Mutations in an antibody Fv modelled against a KTSC domain-containing protein

Target, a KTSC domain-containing protein (possibly a single domain of it; residues unprefixed): MAKRVKALELRSTDRDNFFNLYVSGSWKGLVETSKVGRKTNFRIHGAKRNFEDFTGTKKDFEAFAKERFSK

Starting Fv (heavy-chain residues prefixed H: and light-chain residues L:, each chain numbered sequentially): VH: EVQLVESGGGLVQPGGSLRLSCAASGFIFTKGPMHWVRQAPGKGLEWVAYIDAGTGDTYYADSVKGRFTISADTSKNTAYLQMNSLRAEDTAVYYCAREVADVERYPIRLEYWGQGTLVTVSS VL: DIQMTQSPSSLSASVGDRVTITCRASQSVSNFLAWYQQKPGKAPKLLIYSASNLQSGVPSRFSGSRSGTDFTLTISSLQPEDFATYYCQQLYSNPWTFGQGTKVEIK

This is the structural model for those sequences.
Amino acid sequence: MAKRVKALELRSTDRDNFFNLYVSGSWKGLVETSKVGRKTNFRIHGAKRNFEDFTGTKKDFEAFAKERFSK
Amino acid sequence: EVQLVESGGGLVQPGGSLRLSCAASGFIFTKGPMHWVRQAPGKGLEWVAYIDAGTGDTYYADSVKGRFTISADTSKNTAYLQMNSLRAEDTAVYYCAREVADVERYPIRLEYWGQGTLVTVSS
Amino acid sequence: DIQMTQSPSSLSASVGDRVTITCRASQSVSNFLAWYQQKPGKAPKLLIYSASNLQSGVPSRFSGSRSGTDFTLTISSLQPEDFATYYCQQLYSNPWTFGQGTKVEIK
């Protein structure tokens, strides 16, 4: 069984540490990355200056984001 | 100065293959996706595929999935569209376009376009 | 897939006229909507991005607006160089889709 769209994409922007997050083909937000020791913090920017942080590996972030935006 | 130059178009029989190239300059190739958009004679614009050379992600329109493959060579700042099993309905001018998304305002847009290259699929 | 329906498919207008072209999305695309101008034999040229932002170098007679899923491109005073075909495009959801185009002809 093949999906017509990827479950999650972090599309490159003009900045190395900023990505456009797509989940199930639809845009969900801008993600800013930064290093926290040997891990990475993923900051999902939302409307009205809100943000949500996740620290871990990229693989762990992808799993988190898929569930967070699964609807 | 941003420049996108397509090449590789031509006349091909149904079932044939062509490879299109989009040579890019004036921006960092891995900092945003490259797109192919096509336009059949007298028709509107149809999005075909993209590649994000920074992440390796690709996406294809259903009309070309399984027949076309988009790729990139970052050492040459060039995107490619390998078109196999060509059909008459693939006849179009093929444009490459550069996605820009500046962080301050979060607008995603196809800001830069090449001149296009014509692909004619005819027996 | 999100359908983008433009209207009218064509129109004729005189220099100086106010021209309005509409584009309706089949579902919400937020403000992820662009307008392009295309002249015969040329690549599309970006006019408007994010529904209402004027691209650099585009004359101020061009403007864009949104009301829900309805988007409007307005040319406040049509000039001879504005005869072209205009396309909207949604950039919210894969696959990205274009409207079918609106041809503007100068009388």

All structures and binding effects described here were computed, and none was measured.

1. The L:S93G variant had lower predicted affinity than the starting design. In CDR-L3, L:S93 had hydrogen-bonded to and packed against S26, on a target strand. The variant could not be placed on the target with confidence, so its contacts were unknown. Glycine has no hydroxyl and makes a loop more flexible, and either change may have contributed. The starting design remained the working design.

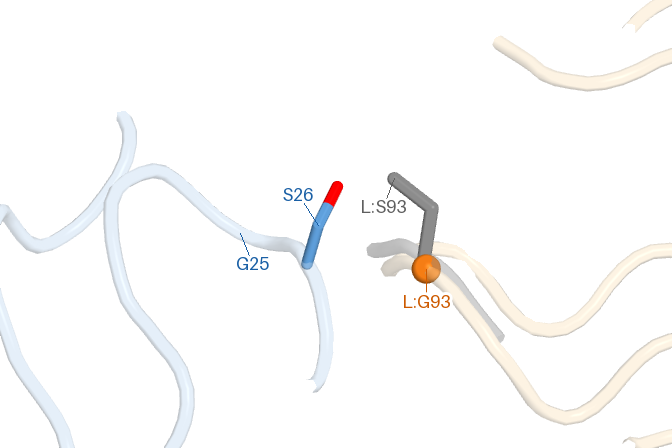
The L:S93G site beside target G25 and S26, with the old side chain in gray, the new one in orange and target residues in blue. The close-ups each come from a single predicted structure, whose polar contacts are dashed; only those that persist from model to model count as bonds in the text.

2. H:D52E and H:T55A, applied together in CDR-H2, yielded a looser predicted binder. H:D52 had rested against S12 and hydrogen-bonded to both its side chain and its backbone, whereas H:T55 had only grazed L10 and S12. No reliable binding geometry emerged. The richer contacts of H:D52 made it the likelier source of the loss, but the mutations were not separated, and neither was kept.

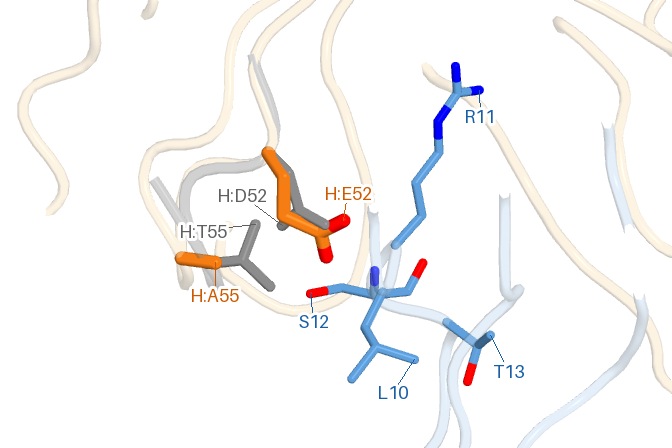
H:D52E and H:T55A near target L10, R11, S12 and T13, with the variant overlaid on the working design's pose.

3. The H:Y50Q variant was predicted to associate with the target less readily than the working design, and was discarded. H:Y50, in CDR-H2, had hydrogen-bonded to E9 and packed against R11, two side chains on the same face of a target strand. The variant's position on the target was uncertain. Glutamine can form hydrogen bonds, but probably could not replace a rigid ring that lay against the arginine while presenting a hydroxyl to the glutamate.

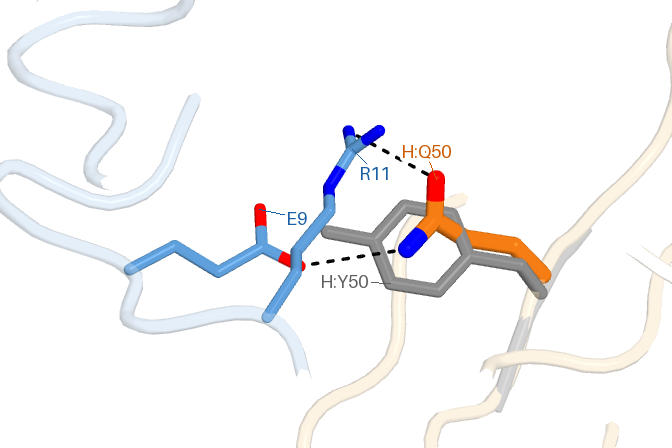
H:Y50Q with target E9 and R11.

4. L:Y92Q left predicted binding about as it was. In CDR-L3, L:Y92 had packed against W27 and formed a backbone-to-backbone hydrogen bond with it. Glutamine lost the packing, kept that bond and added another to the W27 backbone. Either the new bond offset the lost packing or the tyrosine ring had contributed little. The working design was unchanged.

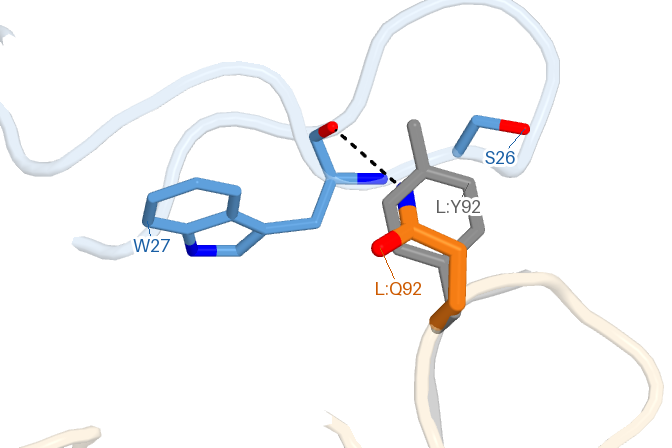
L:Y92Q with target S26 and W27.

5. H:Y50R with H:D57G yielded a binder expected to grip the target less firmly. The pair removed the tyrosine that engaged E9 and R11, along with a CDR-H2 aspartate that formed a salt bridge with K6 but lay close to the like-charged E9. The model gave no dependable arrangement of the complex. Arginine at H:50 might have been repelled by R11, although its effect could not be distinguished from that of the glycine. Both mutations were dropped.

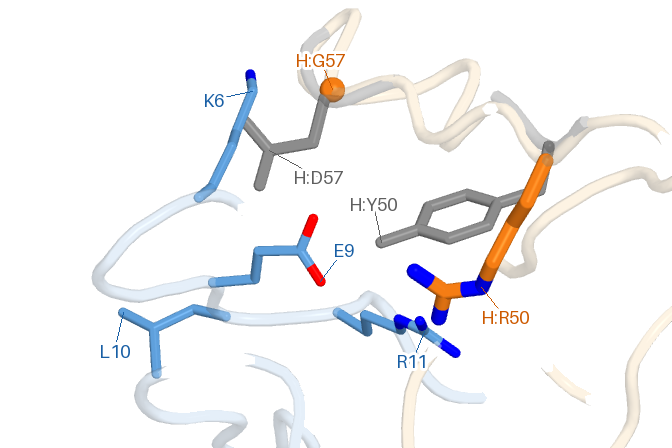
H:Y50R and H:D57G near target K6, E9, L10 and R11, with the variant overlaid on the working design's pose.

6. Once H:D57N was introduced, the Fv became a tighter predicted binder. The neutral asparagine gave up the salt bridge with K6 and packed against E9, which the aspartate's charge would have repelled. H:Y50 also gained packing on E9, while H:D52 now lay near that glutamate's like charge. On balance, relieving repulsion at H:57 appeared to be worth more than the K6 salt bridge. This variant became the working design.

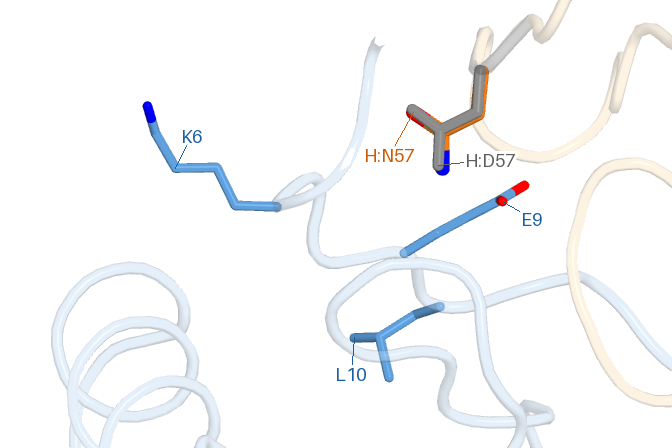
H:D57N with target K6, E9 and L10.

7. The variant combining H:D52E and L:S93H had lower predicted affinity than the working design. Glutamate reproduced the aspartate's contacts with S12 and remained near E9. Histidine kept the hydrogen bond and packing with S26, but lost a bond that the serine made to the G25 backbone in this design. Elsewhere, H:I108 gained packing on Y22 and H:K31 lost its packing on D14. The larger side chains may have shifted the fit, but these modest differences did not clearly explain the decline. Neither mutation was retained.

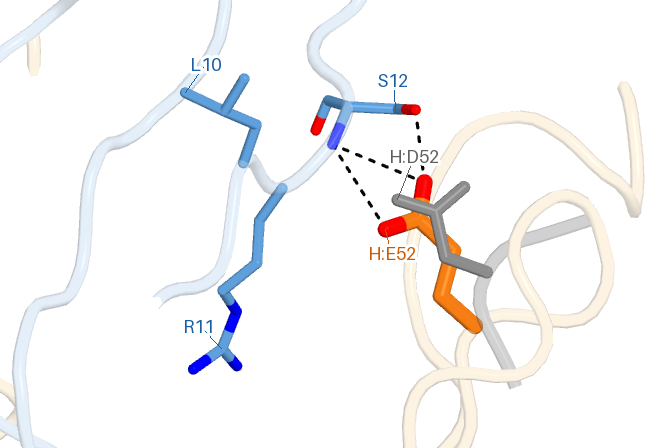
H:D52E with target L10, R11 and S12.

8. H:K31N and L:N94S, applied together, yielded a far looser predicted binder and were rejected. H:K31, in CDR-H1, had packed against D14 and formed a salt bridge with D16 in a target loop. L:N94, in CDR-L3, had packed against G25 and shared a backbone hydrogen bond with it. The variant had no well-defined placement. Asparagine could not supply the positive charge suited to the two aspartates, and serine may have fitted G25 less closely, but their shares of the loss were unresolved.

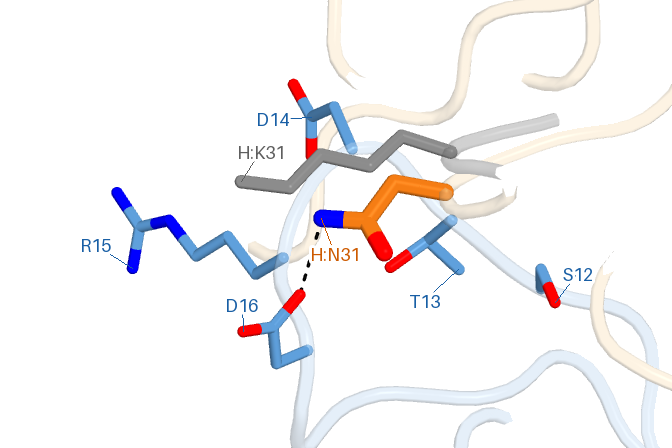
H:K31N with the target segment from S12 to D16.

9. With H:V103N and H:I108Y, both in CDR-H3, the Fv was predicted to associate far less readily. H:V103 had packed against R15 and F18, and H:I108 had lightly touched N20 and Y22. The complex could not be modelled with confidence. A polar amide may have been ill suited to the F18 ring, or tyrosine too bulky for the space beside N20 and Y22. The working design kept both aliphatic residues.

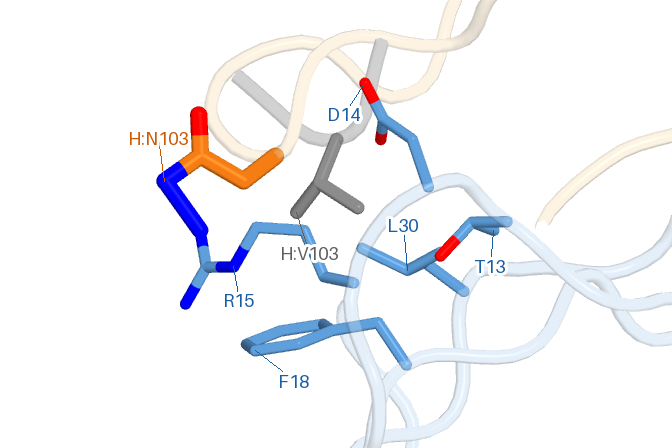
H:V103N with target T13, D14, R15, F18 and L30.

10. The computed effect of L:S30T with L:W96P was to strengthen binding. At L:30, in CDR-L1, neither serine nor threonine made a persistent target contact. L:W96, in CDR-L3, had packed against R11, whereas proline had no lasting contact with the target. The contacts therefore did not explain the gain. Proline might have stiffened the loop or left more room around R11, but its effect was not isolated. Both mutations entered the working design.

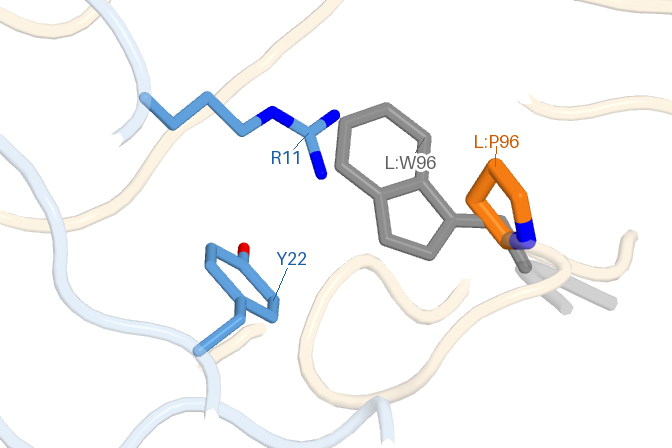
L:W96P with target R11 and Y22.

11. H:N57Y with L:Y92H yielded a binder expected to grip the target more firmly. Tyrosine at H:57 packed against E9 as asparagine had, offering a broader surface while remaining uncharged. Histidine at L:92 kept the backbone hydrogen bond with W27 but lost the tyrosine's packing on S26 and W27. That packing again seemed dispensable, although this variant alone could not show which mutation produced the gain. Both were carried forward.

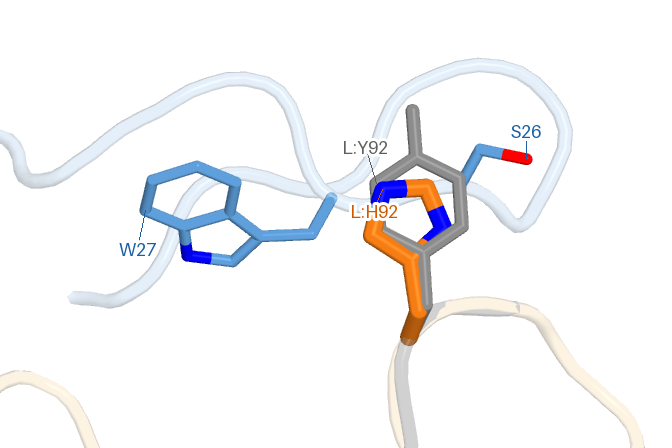
L:Y92H with target S26 and W27.

12. Once H:K31F and H:I108Y were introduced, the Fv became a far weaker predicted binder. H:K31 had contacted D14 and paired with D16, while H:I108 packed against N20 and Y22 in the working design. No trustworthy bound structure was obtained. Phenylalanine could not pair with an aspartate, and tyrosine may have crowded the strand surface. Each position had now featured in two large losses, though always alongside a second mutation. The pair was discarded.

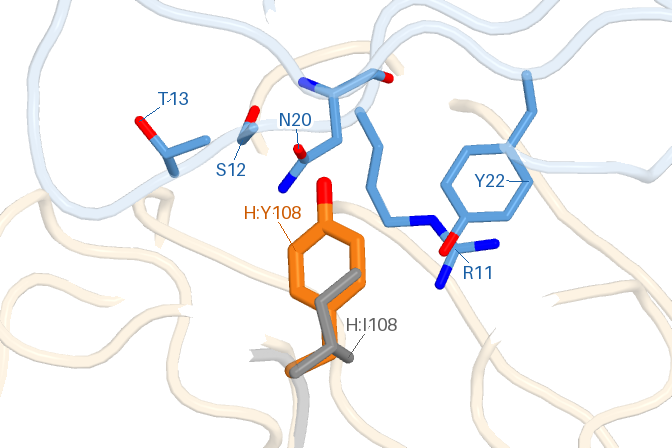
H:I108Y near target R11, S12, T13, N20 and Y22, with the variant overlaid on the working design's pose.

13. The variant carrying H:T55D and L:F32E had far lower predicted affinity and was not kept. Aspartate at H:55 still brushed L10 but no longer reached S12. In CDR-L1, glutamate packed against W27 as phenylalanine had, but replaced an aromatic partner with a charged one. H:A101, in CDR-H3, also lost its backbone hydrogen bond with D14. The cost of shielding a carboxylate from water against the tryptophan was a plausible cause, as was the extra negative charge in an already acidic CDR-H2.

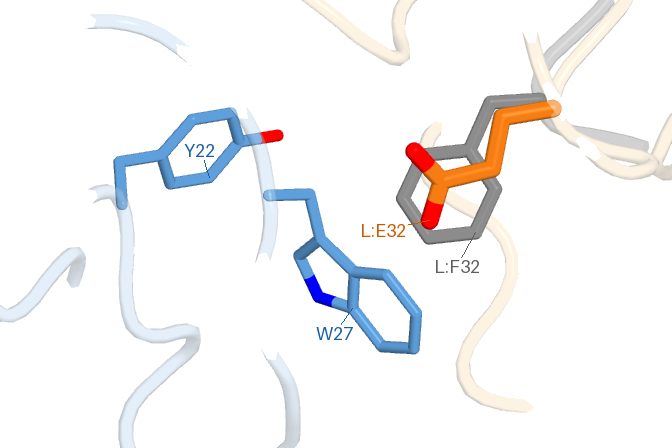
L:F32E with target Y22 and W27.

14. L:H92Y, applied to the working design, yielded a looser predicted binder. The restored tyrosine kept the backbone-to-backbone bond with W27, packed against S26 and W27, and added a hydrogen bond to the W27 backbone. The decline despite these added contacts had no evident structural explanation. This single reversion did show that histidine was favored over tyrosine in this background, independently of any gain from H:N57Y. L:H92 was retained.

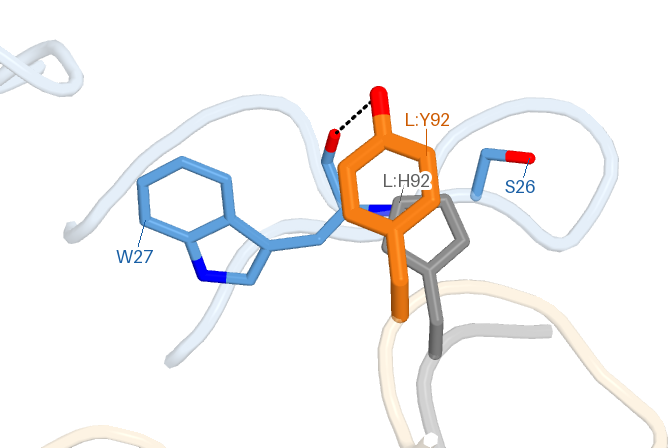
L:H92Y with target S26 and W27.

15. The variant with H:Y50Q and H:Y106F was predicted to associate less readily than the working design. H:Y50 had hydrogen-bonded to and packed against both E9 and R11, but glutamine made only marginal contact with them. In CDR-H3, phenylalanine at H:106 packed against N20 and W27, whereas tyrosine had packed against target L30. H:Y57 gained a hydrogen bond to the backbone of target L8. Because H:Y50Q had also been unfavorable alone, it was the likelier cause, and the effect of H:Y106F stayed uncertain. Neither was adopted.

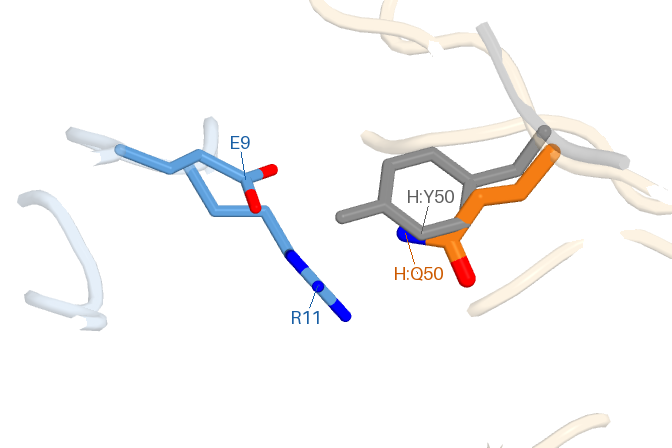
H:Y50Q with target E9 and R11.

16. H:E99I greatly weakened predicted binding. H:E99, at the base of CDR-H3, had formed a salt bridge with R11, and the isoleucine variant could not be reliably positioned on the target. The size of the loss from a single mutation suggested that R11 needed an acidic partner when enclosed by the binder. The glutamate was kept.

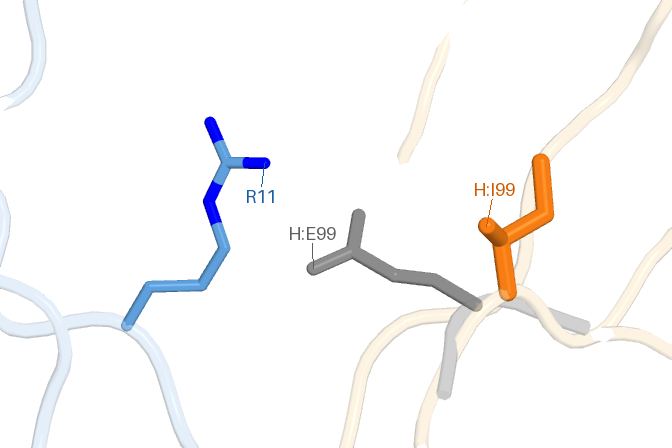
H:E99I near target R11, with the variant overlaid on the working design's pose.

The best design overall was variant 11, which differed from the start by H:D57Y, L:S30T, L:Y92H and L:W96P. Its predicted binding was far better than that of the starting design, and its interface was modelled with moderate confidence.

Final sequence: VH: EVQLVESGGGLVQPGGSLRLSCAASGFIFTKGPMHWVRQAPGKGLEWVAYIDAGTGYTYYADSVKGRFTISADTSKNTAYLQMNSLRAEDTAVYYCAREVADVERYPIRLEYWGQGTLVTVSS VL: DIQMTQSPSSLSASVGDRVTITCRASQSVTNFLAWYQQKPGKAPKLLIYSASNLQSGVPSRFSGSRSGTDFTLTISSLQPEDFATYYCQQLHSNPPTFGQGTKVEIK

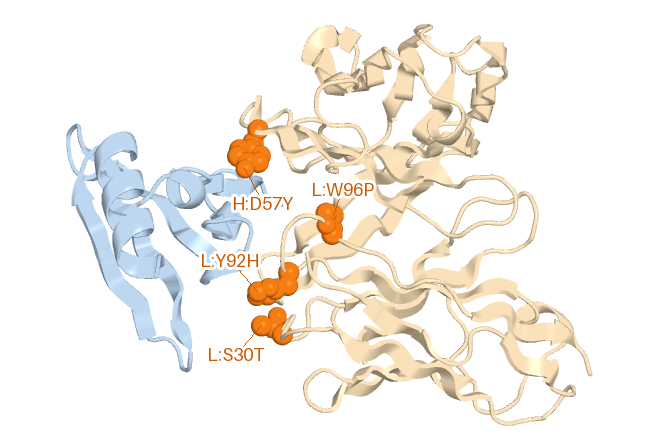
The final complex, with the target in pale blue, the binder in pale orange and side chains that differ from the start as orange spheres.

The predictions favored a binder built around the target strand bearing E9, R11 and S12. The clearest preferences, each supported by a single mutation, were an acid at H:99 for R11, tyrosine at H:50 across E9 and R11, and an uncharged residue at H:57 beside E9. The short aspartate at H:52 bonded to S12, and both variants that lengthened it fared worse.

Along G25 to W27, the predictions favored serine at L:93 and histidine at L:92, whose backbone bonded to W27. L:N94 linked G25 with R11, and the aromatic L:F32 lay against W27. Proline at L:96 and threonine at L:30 were favored as a pair, without direct contacts.

Evidence from paired mutations more tentatively favored a positive charge at H:31 for D16, and compact aliphatic residues at H:103 against F18 and at H:108 against N20 and Y22. The changes to avoid, as modelled, were loss of the R11 salt bridge or the H:50 ring, an acid at H:57 and glycine at L:93, and probably also charge against W27 or added bulk at H:108.